# An antibody Fv against a Bacteroidota TUDOR domain

The binder covers a surface of short strands and the loops beside them, rich in threonines and charged side chains, with a small helix at one edge. The target is the hypervirulence associated protein TUDOR domain-containing protein from Bacteroidota, possibly just one domain of it.

Target sequence: MIRQGSKVRWQWASGTASGKVIESWDHTVSKTIKGSQITRRGEPGNKALLIRQEDGDEVLKLESEVEKV

Starting Fv: VH: EVQLLESGGGVVQPGGSLRLSCAASGFTISSYAMNWVRQAPGRGLEWVSAISVVRGSTYYADSVKGRFTISRDNSKNTLYLQMNSLRAEDTAVYYCAKDPPLGGILIIGKAESYWGQGTLVTVSS VL: DIVMTQSPLSLPVTPGEPASISCRSSQSFVKSGDVDIIDWYLQKPGQSPQLLIYLVSNRFSGVPDRFSGSGSGTDFTLKISRVEAEDVGVYYCMQDFQYPFTFGQGTRLEIK

Backbone model:
């Protein structure tokens, strides 16, 4: 159900953050984000998602860590 | 400190069954993917099975699919491998391992790696 | 399944000399990101495997700087700049990119 273009939200600090899914993977991915190497283990039932927020920042999350809006 | 302690190995005839246990301490087993890796005498390492964090999805090497079942009991902080229809080629030391350093979010410099000492399973007629 | 192929399988080394171990994957990890998902383990005689290098080139905590990893695409290398007696054991490369996870066959390092 979550795929490229989906809007998602997740818990961040004392509130929520949101963004749009740019790409997803059903395997392990590693990306350099803001100078840090972030690695997430995607799986067929819990994909790794590259998400772009409105301010242009990107995050790497698993499907299980987000909700579709 | 993190510890993984395997038990339940032994000698069994072909066609028999064994259940291996891996008692974890120093971390919550349900927060990480957990793996079984085996090593036949004088041979290399072979990944056998994993149970993931999300809903406990399970994965198996083709060599054990349909015969082995990985599971965990979060209340006992223990990982299991139920081995049925055992064959001579299943003879090995079986290691329990916390997922390679790539569980969840990995930040360089904060990688973790933990393996038990292994338990020997011998399948002989 | 991704096949990991190591060479050499047996590596006798004179103490103080360098050693190099090759690992090749049957397919590339490109398109998943900036970094390949290859780890290296050492199993010393009578011990459980221990992590040496993760994500191609990152030394695990406590691993001496004489160990280094490199590579990209399908070709990866573990190097030991000066072999010491404590380095004896079997070295495995491993991919944990996708299930089923797979190890190389192992390279047995021995002192001549």
């Amino acid at each position: 159900m979550i795929r490229q273009g989906s809007k998602v939200r997740w818990q961040w600090a004392s509130g929520t953050a949101s963004g749009k899914v740019i790409e997803s993977w059903d395997h392990t991915v590693s990306k350099t984000i803001k100078g840090s190497q972030i690695t997430r283990r995607g799986e067929p039932g819990n994909k790794a998602l590259l998400i772009r927020q409105e301010d242009g920042d990107e995050v790497l999350k698993l499907e299980s860590e987000v909700e579709k809006v | 400190e993190v510890q993984l302690l395997e038990s339940g190995g032994g000698v069994v005839q072909p066609g028999g069954s064994l259940r291996l246990s891996c008692a974890a301490s120093g971390f919550t087993i349900s927060s990480y993917a957990m793996n079984w890796v085996r090593q036949a005498p004088g041979r290399g390492l072979e990944w056998v099975s994993a149970i993931s964090v999300v809903r406990g999805s399970t994965y198996y090497a083709d060599s054990v699919k349909g015969r082995f079942t990985i599971s965990r009991d979060n209340s006992k902080n223990t990982l299991y491998l139920q081995m049925n229809s055992l064959r001579a080629e299943d003879t090995a030391v079986y290691y329990c391992a916390k997922d390679p350093p790539l569980g969840g979010i990995l930040i360089i410099g904060k990688a973790e790696s933990y393996w038990g000492q292994g338990t020997l399973v011998t399948v002989s007629s | 399944d991704i096949v990991m192929t190591q060479s050499p399988l047996s590596l006798p080394v004179t103490p103080g000399e360098p050693a190099s171990i090759s690992c090749r994957s049957s397919q590339s990890f490109v398109k998943s990101g900036d970094v390949d998902i290859i780890d290296w383990y050492l199993q010393k005689p009578g011990q459980s495997p221990q992590l040496l290098i993760y994500l191609v080139s990152n030394r695990f905590s406590g691993v001496p700087d004489r160990f280094s990893g490199s590579g990209s695409g399908t070709d990866f290398t573990l190097k030991i700049s000066r072999v010491e007696a404590e380095d004896v054991g079997v070295y495995y490369c491993m991919q944990d990119f996708q299930y089923p996870f797979t190890f190389g066959q192992g390279t047995r390092l021995e002192i001549k």

All structures and binding effects here come from computed models of the complex, not from measurement. Numbering is sequential along each chain, with binder residues marked VH or VL. Each candidate is made from and compared with the template, the best design so far.

## CDR-H3 and the light-chain loops along the strands

The first candidate pairs VH p.Leu102Phe / VL p.Gly33Arg, and predicted binding is preserved. In CDR-H3, VH Leu102 rests against target Thr39, and the larger Phe also reaches Arg41. In CDR-L1, VL Gly33 only grazes the target, whereas Arg forms a salt bridge with target Glu58 but brings its positive charge near target Lys31. VL Asp34 trades hydrogen bonds to the backbone of target Ser30 and Thr32 for a salt bridge with that lysine. Gains and losses may cancel, and neither substitution is kept.

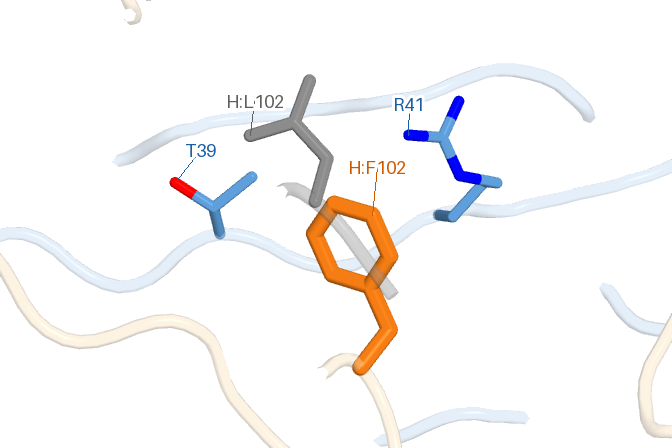
VH p.Leu102Phe by target Thr39 and Arg41, with the old binder overlaid on the new pose, the old side chain gray, the new one orange and target residues blue. Only one of the repeated predictions is pictured each time, with dashes for its possible hydrogen bonds; the discussion ignores those that don't recur across predictions.

Under VL p.Phe97Asn, predicted affinity moves downward. This CDR-L3 phenylalanine lies against target His27 while its backbone hydrogen-bonds to Thr28. With Asn, the complex cannot be modelled reliably, which suggests that the ring helps seat the loop.

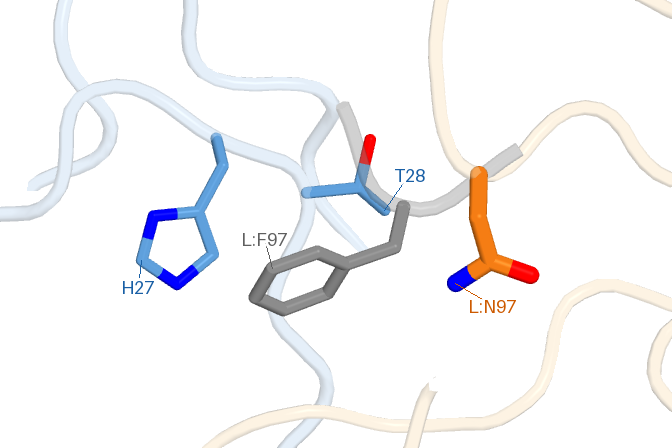
VL p.Phe97Asn with target His27 and Thr28.

The VL p.Asp34Glu variant is predicted to be detrimental. VL Asp34 hydrogen-bonds to target Ser30 and Thr32. Glu keeps the charge and adds a methylene, yet the binder's placement becomes uncertain. The carboxylate may fit poorly at that longer reach.

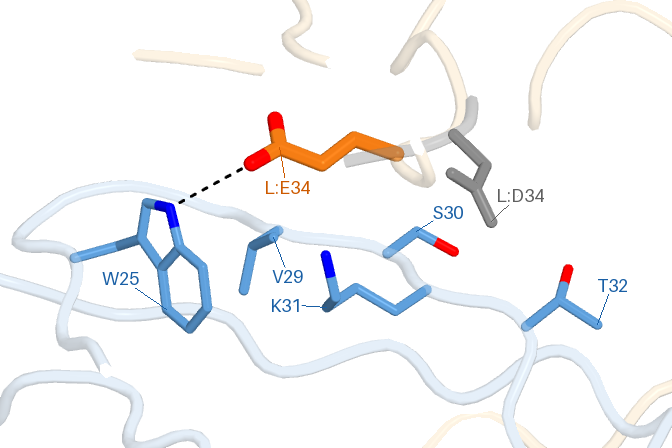
VL p.Asp34Glu with target Trp25, Val29, Ser30, Lys31 and Thr32.

For VH p.Gly104Thr, computed binding shifts in neither direction. The CDR-H3 glycine skims target Thr39, Arg40 and Arg41, and Thr likewise only brushes Thr39 and Arg40. A small side chain fits without adding a firm contact, so the template stands.

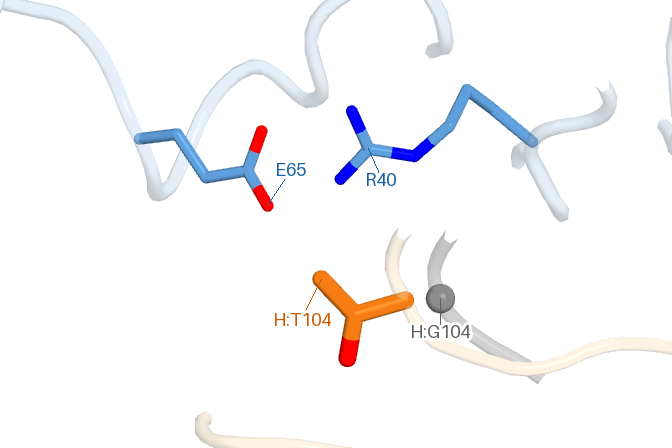
VH p.Gly104Thr with target Arg40 and Glu65.

Predicted binding under VH p.Asp99Ser is impaired. In CDR-H3, VH Asp99 forms a salt bridge with target Arg41. Ser is shorter and uncharged, and no dependable complex emerges, probably because that charge pairing is gone.

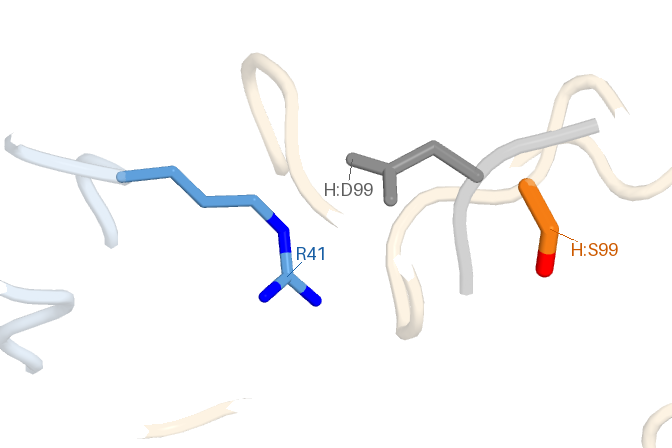
VH p.Asp99Ser with target Arg41.

Under VL p.Asp34Trp, modelled affinity holds about level. The aspartate's hydrogen bonds give way to a broad indole contact with target Trp25, Val29, Ser30, Lys31 and Leu60. VL Val35 now pairs with the backbone of target Ser30, VL Lys31 forms a salt bridge with target Glu23, and VL Leu55 meets target Gln37. Size alone therefore cannot explain the Glu result. Nonpolar contact seems to compensate for lost polar bonds, but the template keeps Asp.

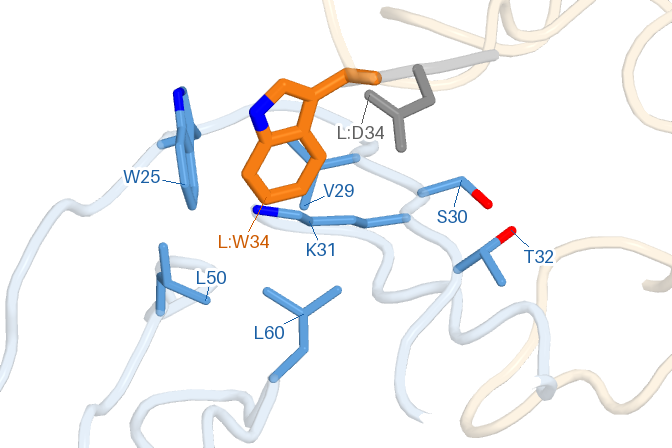
VL p.Asp34Trp with target Trp25, Val29, Ser30, Lys31, Thr32, Leu50 and Leu60.

The computed verdict on VL p.Phe97Glu is unfavorable. A flexible acid replaces the ring that covers target His27, and the binding mode is left unresolved. As with Asn, a polar side chain appears to be a poor substitute for an aromatic face.

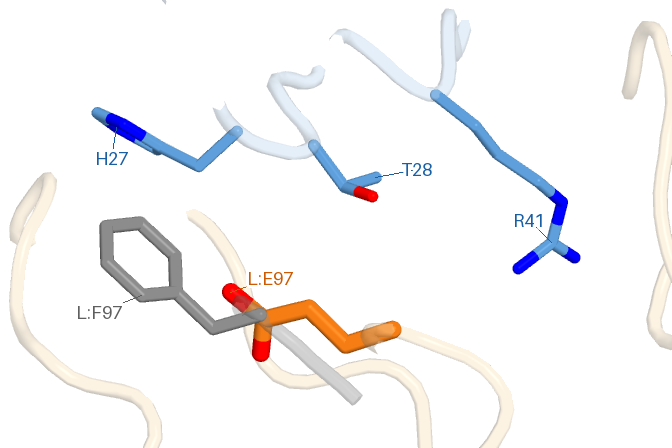
VL p.Phe97Glu with target His27, Thr28 and Arg41.

With VH p.Asp99Gly / p.Ile107Pro, the predicted direction of binding is downward. Gly removes the salt bridge to target Arg41, while Pro constrains the CDR-H3 backbone where Ile only grazes target Gln37. The resulting model is unreliable. Losing the acid would fit the Ser result, although the proline may also contribute.

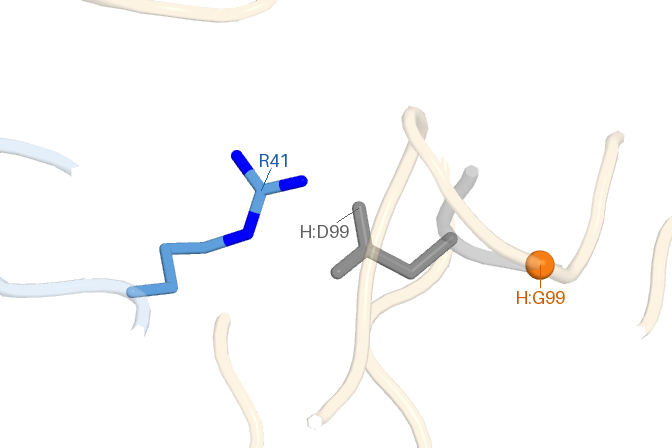
VH p.Asp99Gly with target Arg41.

## The surface around target Arg41

Predicted binding under VH p.Pro101Tyr is greatly improved. The CDR-H3 proline makes no lasting target contact, whereas Tyr lies across target Thr28, Thr39 and Arg41. Threonine methyl groups and arginine's flat guanidinium are plausible partners for a ring.

The neighbors adjust too. VH Gly104 gains a backbone hydrogen bond with target Arg41, and VH Leu102 leaves target Thr39. VL Val35 takes over the backbone pairing with target Ser30 from VL Asp34, which also loses its bond to the Thr32 backbone and gains a salt bridge with target Lys31. This candidate becomes the template.

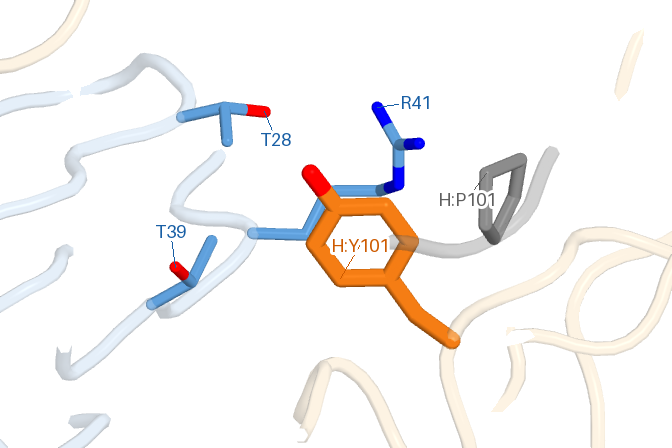
VH p.Pro101Tyr with target Thr28, Thr39 and Arg41, the old binder overlaid on the new pose.

Under VH p.Tyr101Arg, expected affinity falls sharply. The ring spanning target Thr28, Thr39 and Arg41 is gone, and the Fv finds no convincing position. Placing a positive charge beside target Arg41 probably compounds the loss.

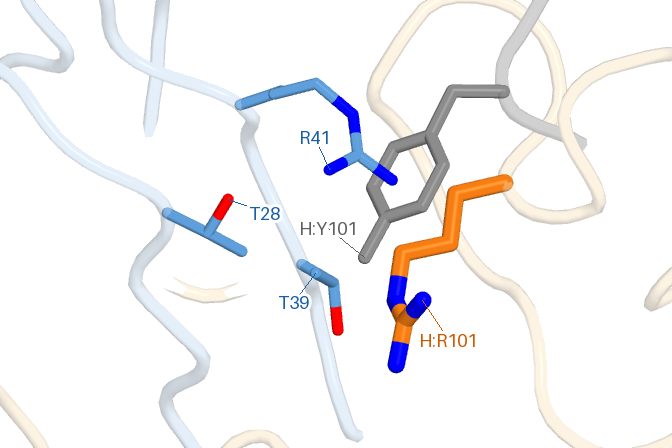
VH p.Tyr101Arg with target Thr28, Thr39 and Arg41.

The VH p.Tyr101Phe variant is predicted to be inconsequential. Phe covers the same target Thr28, Thr39 and Arg41, suggesting that the ring does the work and the hydroxyl is dispensable. Tyr stays in the template.

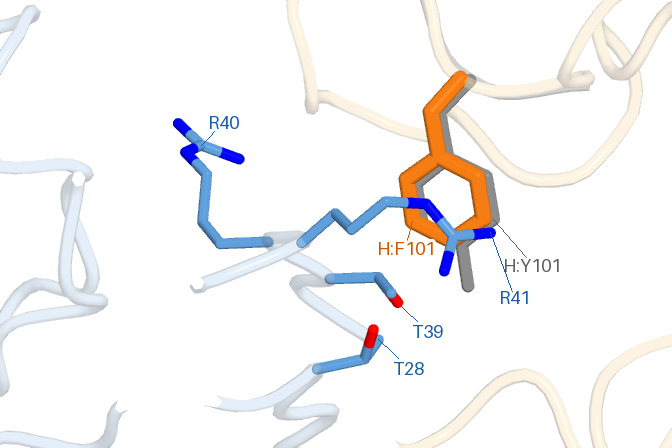
VH p.Tyr101Phe with target Thr28, Thr39, Arg40 and Arg41.

For VL p.Phe101Ile, computed binding heads steeply downward. This light-chain phenylalanine, in CDR-L3, also leans on target Arg41. Ile is hydrophobic but branched and nonaromatic, and it yields no trustworthy complex. The arginine seems to favor a flat ring here as well.

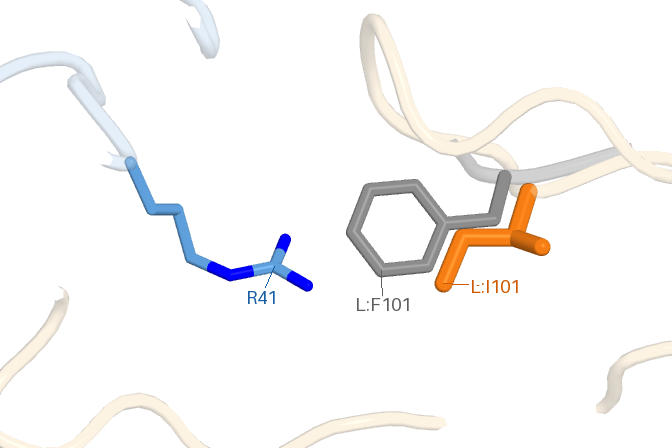
VL p.Phe101Ile with target Arg41.

## The target loops at Asp26, His27 and Glu43

Predicted binding under VL p.Gln98Arg is improved. The CDR-L3 glutamine hardly reaches target His27, while Arg lies along it and forms a salt bridge with Asp26. Neighboring VL Phe97 loses part of its hydrogen bonding to target Thr28, but the new charge pair apparently outweighs that. Arg is carried into the template.

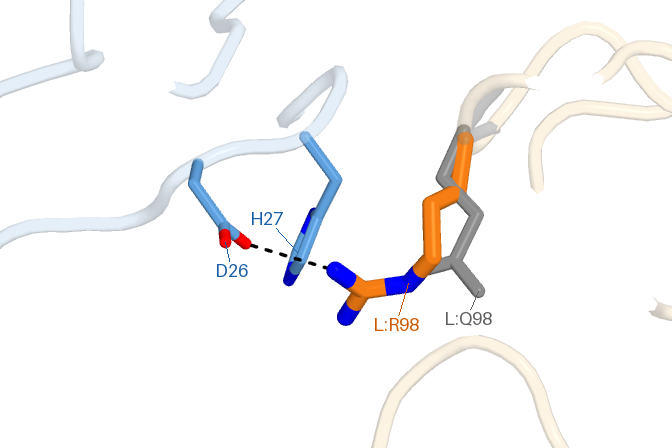
VL p.Gln98Arg with target Asp26 and His27.

Under VH p.Leu102Tyr / p.Gly104Asn, modelled affinity moves upward. VH residue 102 has no persistent target contact as either Leu or Tyr. Asn104 keeps the glycine's backbone pairing with target Arg41, and its side chain rests against that arginine and hydrogen-bonds to its backbone and to target Glu43. VL Phe97 also recovers its lost bond to target Thr28.

The contacts point toward Asn, whose amide makes bonds that Thr did not on the earlier template, but no candidate separates the two substitutions. Both enter the template.

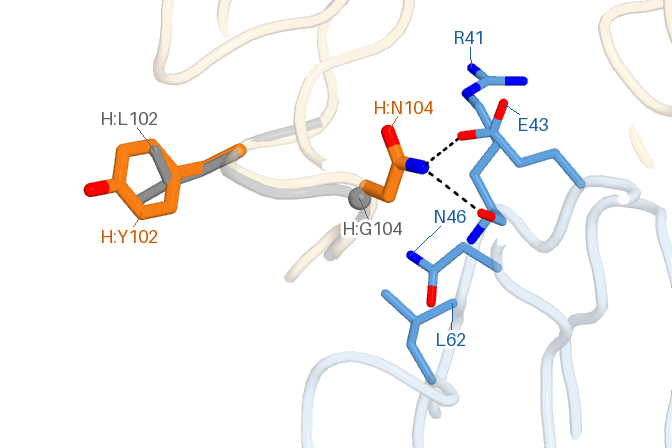
VH p.Gly104Asn / p.Leu102Tyr with target Arg41, Glu43, Asn46 and Leu62.

The computed verdict on VL p.Phe97Tyr is neutral. Tyr retains the contact with target His27 and the backbone bonds to Thr28, and adds a hydrogen bond to His27. Elsewhere, VL Lys31 loses a salt bridge with target Glu23, which may offset the addition. Either ring seems to serve, and Phe remains.

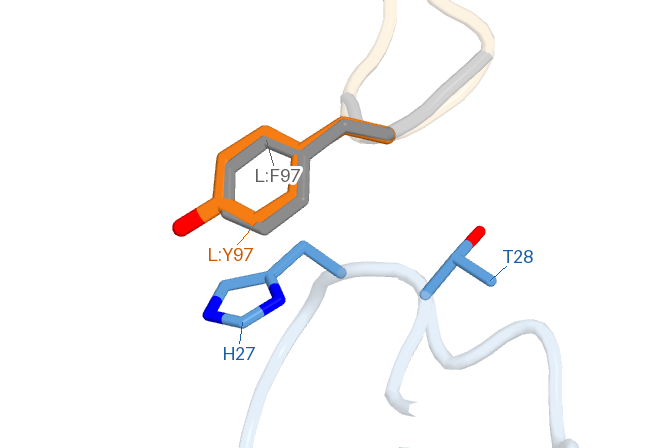
VL p.Phe97Tyr with target His27 and Thr28.

With VL p.Arg98Tyr, the predicted direction of binding is strongly downward. Tyr still contacts target His27 but cannot form the salt bridge to Asp26. VH Tyr59 also loses its close fit against target Glu43 and Pro44, and VL Phe97 gives up a bond to target Thr28. Since Gln also falls short of Arg, the positive charge is the likely advantage.

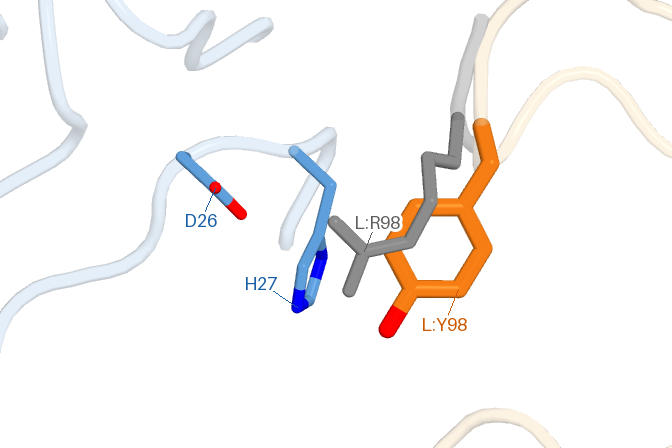
VL p.Arg98Tyr with target Asp26 and His27.

Predicted binding under VL p.Phe97Asn, now on the current template, is severely impaired. This time the contacts can be read: Asn keeps the backbone bonds to target Thr28 and adds a side-chain bond there, but no longer covers His27. VL Arg98 gains a hydrogen bond to target His27 and VH Asn104 touches target Leu62, while VH Tyr59 slips off target Pro44. Extra hydrogen bonds apparently cannot replace the ring.

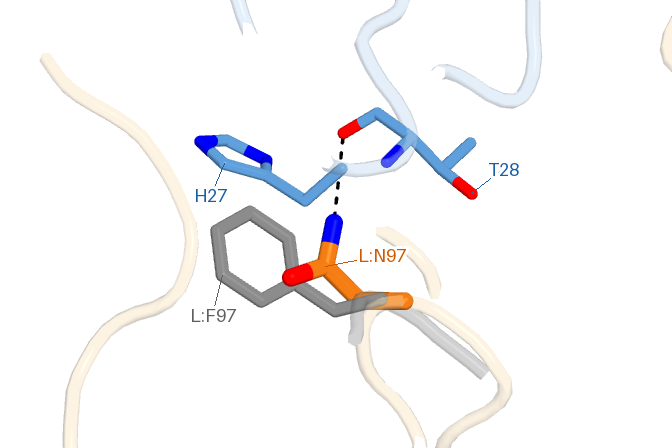
VL p.Phe97Asn on the current template, with target His27 and Thr28.

## The whole interface

The best design carries VH p.Pro101Tyr / p.Leu102Tyr / p.Gly104Asn and VL p.Gln98Arg. It is predicted to bind far better than the starting Fv, and its interface is modelled with confidence.

Final Fv: VH: EVQLLESGGGVVQPGGSLRLSCAASGFTISSYAMNWVRQAPGRGLEWVSAISVVRGSTYYADSVKGRFTISRDNSKNTLYLQMNSLRAEDTAVYYCAKDPYYGNILIIGKAESYWGQGTLVTVSS VL: DIVMTQSPLSLPVTPGEPASISCRSSQSFVKSGDVDIIDWYLQKPGQSPQLLIYLVSNRFSGVPDRFSGSGSGTDFTLKISRVEAEDVGVYYCMQDFRYPFTFGQGTRLEIK

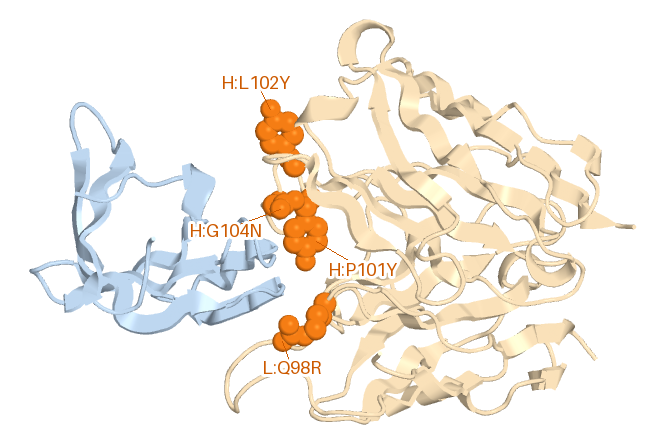
The whole final complex, with the target pale blue, the binder pale orange and side chains that differ from the start as orange spheres.

The predictions favor surrounding target Arg41 with acids and rings: Asp at VH 99, Tyr or Phe at VH 101, and Phe at VL 101. VL Asp96 also forms a salt bridge with it, though that position is never varied. VH Asn104 links target Arg41 and Glu43, but its benefit is seen only together with VH Tyr102.

At target Asp26 and His27, the models prefer Phe or Tyr at VL 97 and Arg at VL 98. Backbone pairing from VH Leu106, VL Val35 and VL Phe97 to target Thr39, Ser30 and Thr28, respectively, ties the loops to the strands. VL 34 accepts Asp or Trp on the starting template, but not Glu.

The predictions argue against removing the acid at VH 99 or the positive charge at VL 98, placing Arg at VH 101, and exchanging the rings at VL 97 and VL 101 for nonaromatic side chains.